# Nanobody substitutions against a rotifer homeobox protein

The target is a homeobox domain-containing protein from Rotaria magnacalcarata.

Target sequence: MDYYYTSCEFFTQCATVTLRVYLEITNVEKKLTDEQVQYLHEYYTMNQIPEPIEIDAIAKHWNIDDFDLSNWFFSRYMIDRAVEQRRFEAKRIAA

Starting nanobody, numbered sequentially along the chain: QVQLQESGGGLVQAGGSLRLSCAASGSTSGIDAMGWYRQAPGKLRELVAAITSNGLTGYADSVKGRFTISRDNAKNTVYLQMNSLKAEDTAVYYCNALAKEDGSYYMYWGQGTQVTVSS

All structures and binding effects here come from computation rather than measurement.

## G58->F

What happens when the binder's G58, in CDR2, becomes phenylalanine?

Result: This mutant is expected to be a much stronger binder than the starting design, and becomes the reference. Glycine only grazes the target's N71 and F74, whereas phenylalanine rests against both and reaches E24. The ring probably fills empty space beside F74. Elsewhere, binder W109 gains contact with target Q13, and binder K64 loses its salt bridge to target D65.

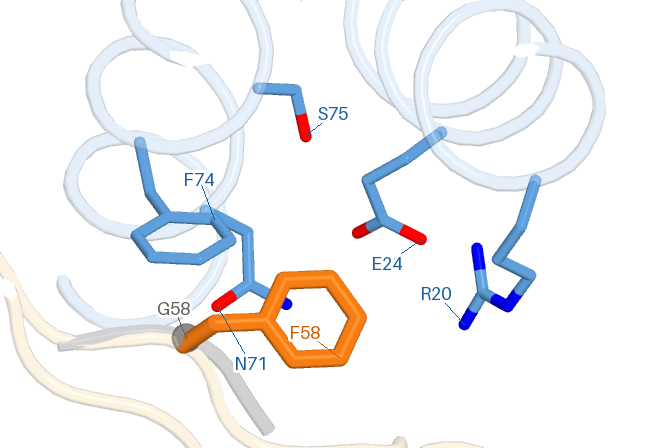
G58->F near target E24, N71 and F74, with the old side chain gray, the new one orange and target residues blue. Dashes in these pictures mark polar contacts in a single prediction; some don't hold up in repeat predictions, and the text doesn't count them.

## D102->G and S104->G

How does the binder fare with two more glycines in CDR3?

Result: Predicted affinity is higher, and both substitutions enter the reference. Position 102 hardly meets the target's F88 before or after, while position 104 goes from lying against F88 to merely brushing it and Q85. These contacts do not explain the gain. Glycine may let the loop bend more comfortably, but neither substitution can be credited alone.

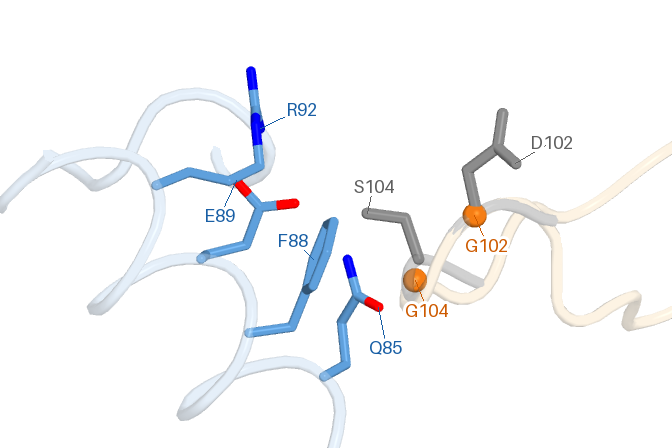
D102->G and S104->G near target Q85 and F88.

## L56->M

Does methionine suit the binder's position 56 in CDR2?

Result: Predicted affinity is far lower, so leucine stays. Leucine sits against the target's F73 and F74. Methionine adds I49, P50 and I55, but the binder shifts, and its T57 and W109 lose hydrogen bonds to target S70 and Q13. The longer side chain may fit only by displacing the rest of the interface.

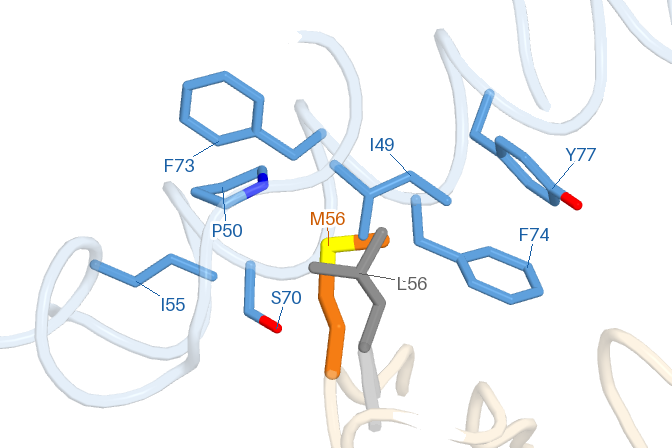
L56->M among target I49, P50, I55, F73 and F74.

## T57->H

What does histidine do in place of the binder's T57 in CDR2?

Result: The mutant is expected to be a weaker binder, and the reference is unchanged. Threonine hydrogen-bonds to the target's S70 through both backbone and side chain. Histidine keeps only the backbone bond, suggesting that the short reach of threonine's hydroxyl suits this partner.

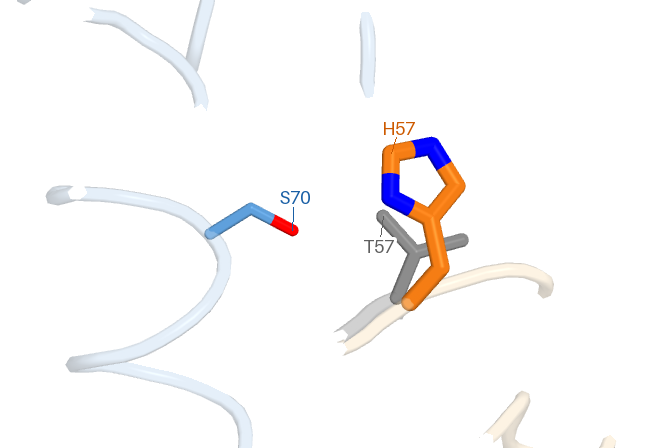
T57->H beside target S70.

## A33->V

What follows from enlarging the binder's A33, in CDR1, to valine?

Result: A stronger binder is expected, and V33 joins the reference. Alanine has no consistent contact with the target, but valine reaches F74, probably burying more of that hydrophobic ring. A nearby pairing of like charges, binder D61 with target D68, also disappears.

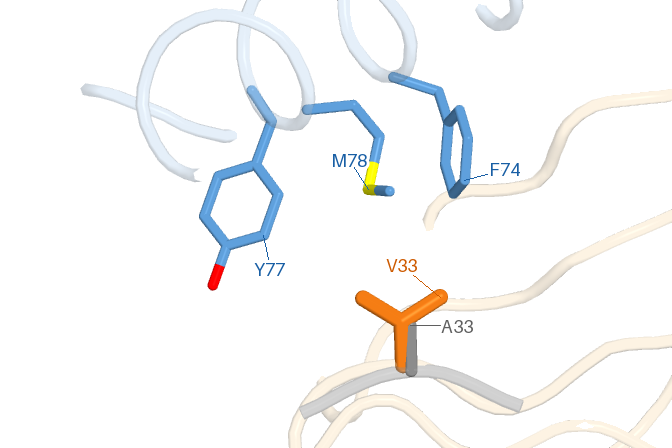
A33->V near target F74, Y77 and M78.

## F58->W

How does tryptophan compare with the binder's F58?

Result: Predicted affinity is lower, and F58 remains. Tryptophan still meets the target's N71 and F74 but no longer E24, and binder W109 loses its hydrogen bond to target Q13. The larger ring system may sit less well in this space.

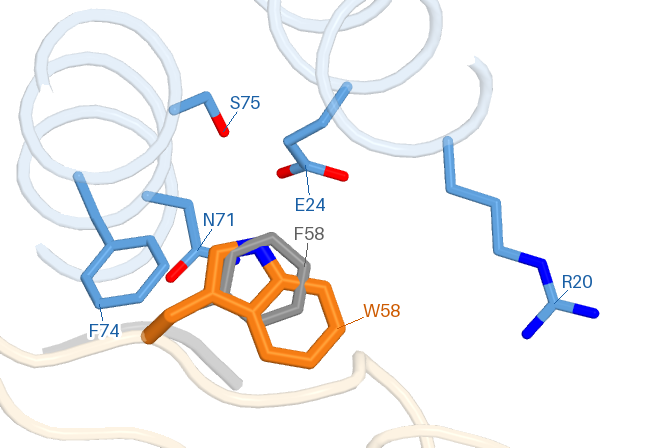
F58->W near target E24, N71 and F74.

## F58->M

What if the binder carries a flexible methionine at 58?

Result: This mutant is expected to be a much weaker binder and is set aside. Like phenylalanine, methionine touches the target's E24, N71 and F74, but a flexible chain may cover them less snugly than a flat ring. Binder T57 and M107 also lose hydrogen bonds to target S70 and C8.

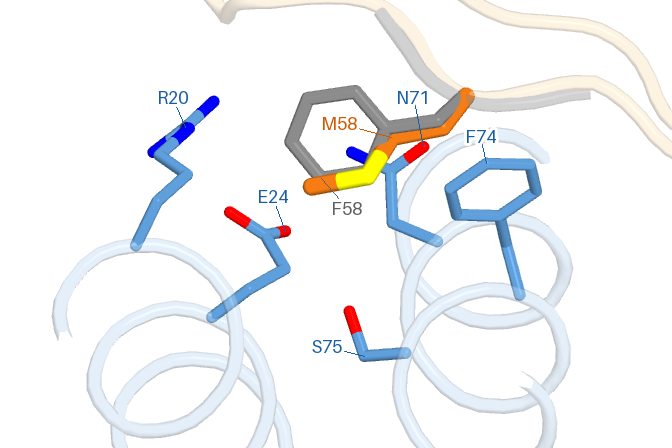
F58->M near target E24, N71 and F74.

## I51->L and F58->L

What do leucines at both of these binder CDR2 positions do?

Result: Predicted affinity is much lower, and neither substitution is kept. Residue 51 only skims the target's F74 in either form. Leucine at 58 retains N71 and F74 but loses E24, while binder L98 parts from target M78 and R81. This mutant alone cannot apportion the loss.

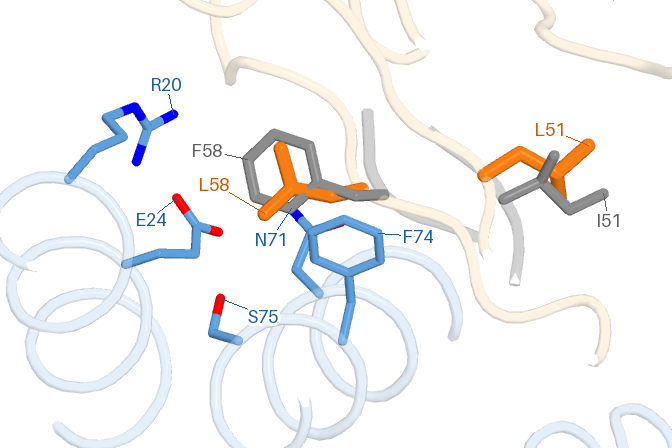
The I51->L and F58->L mutant, with target E24, N71 and F74.

## F58->G

With V33 and the new CDR3 glycines present, what happens if binder position 58 returns to glycine?

Result: A far weaker binder is expected, so the reference stands. Glycine loses the target's E24 and scarcely reaches N71 or F74. The other retained substitutions apparently cannot make up for the missing ring.

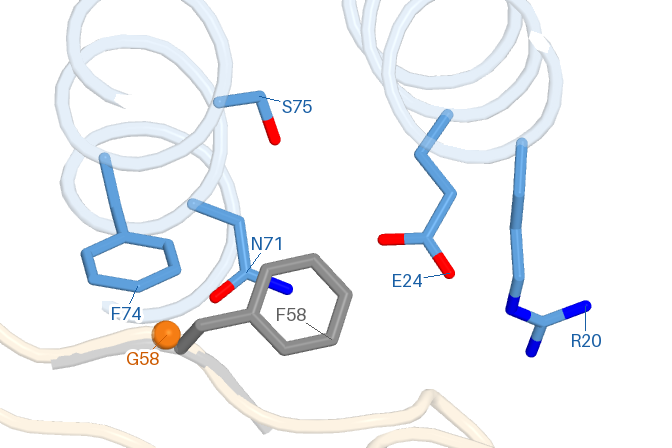
F58->G near target E24, N71 and F74.

## A50->H and K100->M

How does the binder respond to histidine at 50 in CDR2 together with methionine at 100 in CDR3?

Result: Predicted affinity falls sharply, and both substitutions are dropped. Histidine touches the target's F74, as alanine does, but may crowd it. Methionine gives up lysine's salt bridge with target E84 and finds no lasting partner. Either change, or both, could be responsible.

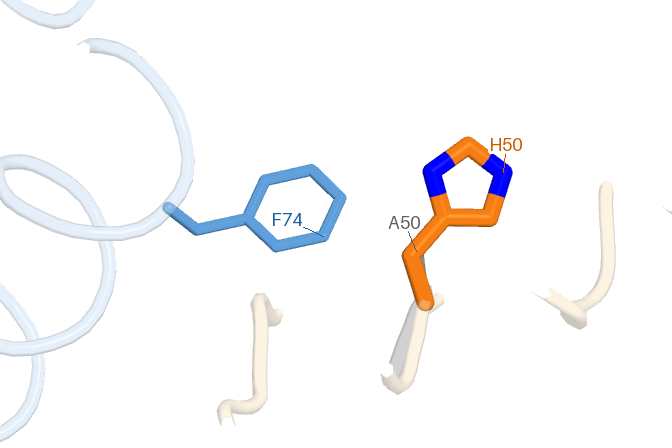
A50->H beside target F74.

## G103->N

What does asparagine bring to the binder's position 103 in CDR3?

Result: Predicted affinity is about the same, and the reference keeps G103. Asparagine lies against the target's F88, which glycine barely reaches. However, binder M107 and W109 lose hydrogen bonds to target C8 and Q13, perhaps offsetting any benefit.

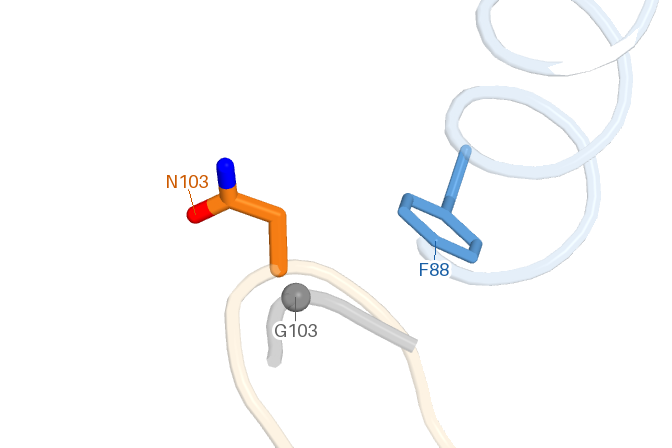
G103->N beside target F88.

## Y108->F

Does the hydroxyl of the binder's Y108, in CDR3, matter?

Result: The mutant is expected to bind about as well as the reference, which retains Y108. Tyrosine touches the target's S7, whereas phenylalanine has no stable contact. The hydroxyl and that contact seem to contribute little.

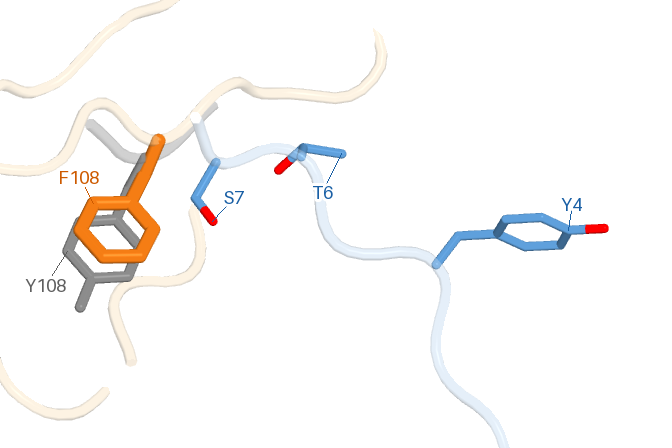
Y108->F near target Y4, T6 and S7.

## F58->L

What does leucine at binder position 58 do when I51 is left alone?

Result: Predicted affinity is far lower, and the reference keeps F58. Leucine again meets the target's N71 and F74 without reaching E24. This substitution is enough for a large predicted loss without I51->L, suggesting that hydrophobicity alone does not satisfy the site.

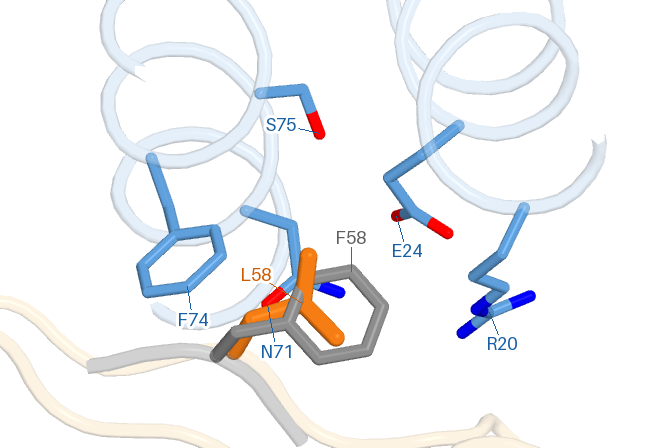
F58->L near target E24, N71 and F74.

## F58->H

How does a smaller, polar ring perform at binder position 58?

Result: The mutant is expected to be a much weaker binder and is not carried forward. Histidine preserves contact with the target's E24, N71 and F74 and even hydrogen-bonds to N71, though binder T57 loses its side-chain bond to target S70. Burying a polar ring may cost more than the new bond returns.

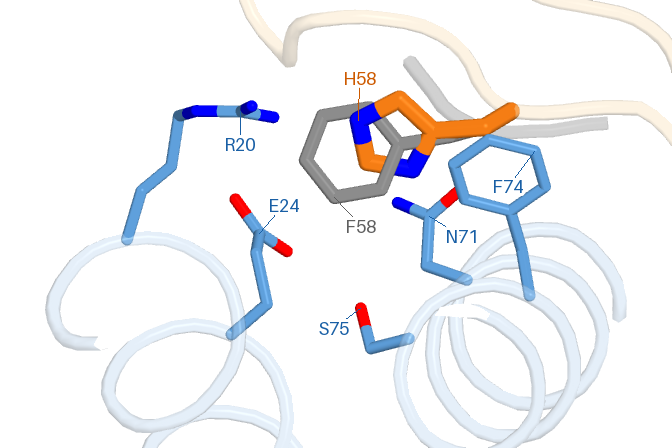
F58->H near target E24, N71 and F74.

## Y59->F

What changes when the binder's Y59, in CDR2, loses its hydroxyl?

Result: Predicted affinity is essentially unchanged, so Y59 stays. Both residues lean on the target's F67 and hydrogen-bond to N71 through their backbone. Neither interaction needs the hydroxyl, which probably explains the tolerance.

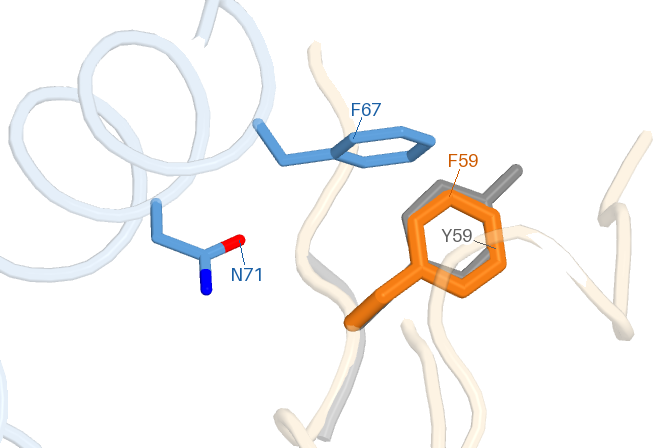
Y59->F beside target F67 and N71.

## D32->Y

What is the effect of tyrosine in place of the binder's D32 in CDR1?

Result: A weaker binder is expected, and the reference holds. Aspartate touches and hydrogen-bonds to the target's Y77. Tyrosine contacts Y77 and R81 but lacks that bond, and binder K100 loses its salt bridge to target E84. A small, negative side chain may better suit this spot near the positive R81.

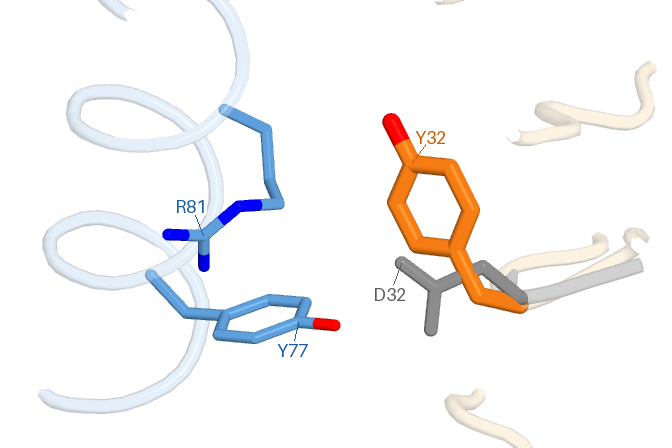
D32->Y beside target Y77 and R81.

## The resulting design

The best design combines A33->V, G58->F, D102->G and S104->G. It is expected to be a much stronger binder than the starting nanobody, and its interface is predicted with confidence.

Final sequence: QVQLQESGGGLVQAGGSLRLSCAASGSTSGIDVMGWYRQAPGKLRELVAAITSNGLTFYADSVKGRFTISRDNAKNTVYLQMNSLKAEDTAVYYCNALAKEGGGYYMYWGQGTQVTVSS

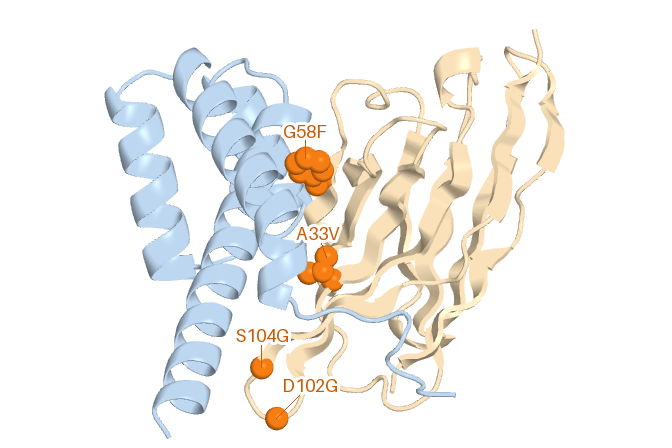
The final complex, with the target pale blue, the binder pale orange and side chains that differ from the start as orange spheres.

## What this target wants from a binder

The predictions favor close, mostly hydrophobic cover around the target's F74, supplied by binder V33, A50, T52, L56 and F58. Position 58 is demanding: phenylalanine beats tryptophan plainly, and glycine, leucine, methionine and histidine by a wide margin. Valine is preferred to alanine at 33, and leucine to methionine at 56.

Around this patch, the predictions favor short polar side chains, with binder T57 bonding to target S70 and binder D32 to target Y77. In CDR3, glycines at 102 and 104 are favored as a pair. The modelled interface also has binder L98, K100 and Y105 along the target helix bearing R81 and E84, and binder M107 and W109 making backbone bonds to target C8 and T6, though none of these was substituted alone.

Binder positions 59, 103 and 108 tolerate the substitutions tried. The predictions argue against bulky rings at 32 or 57, against combining H50 with M100, and against adding contacts at the expense of the fit elsewhere.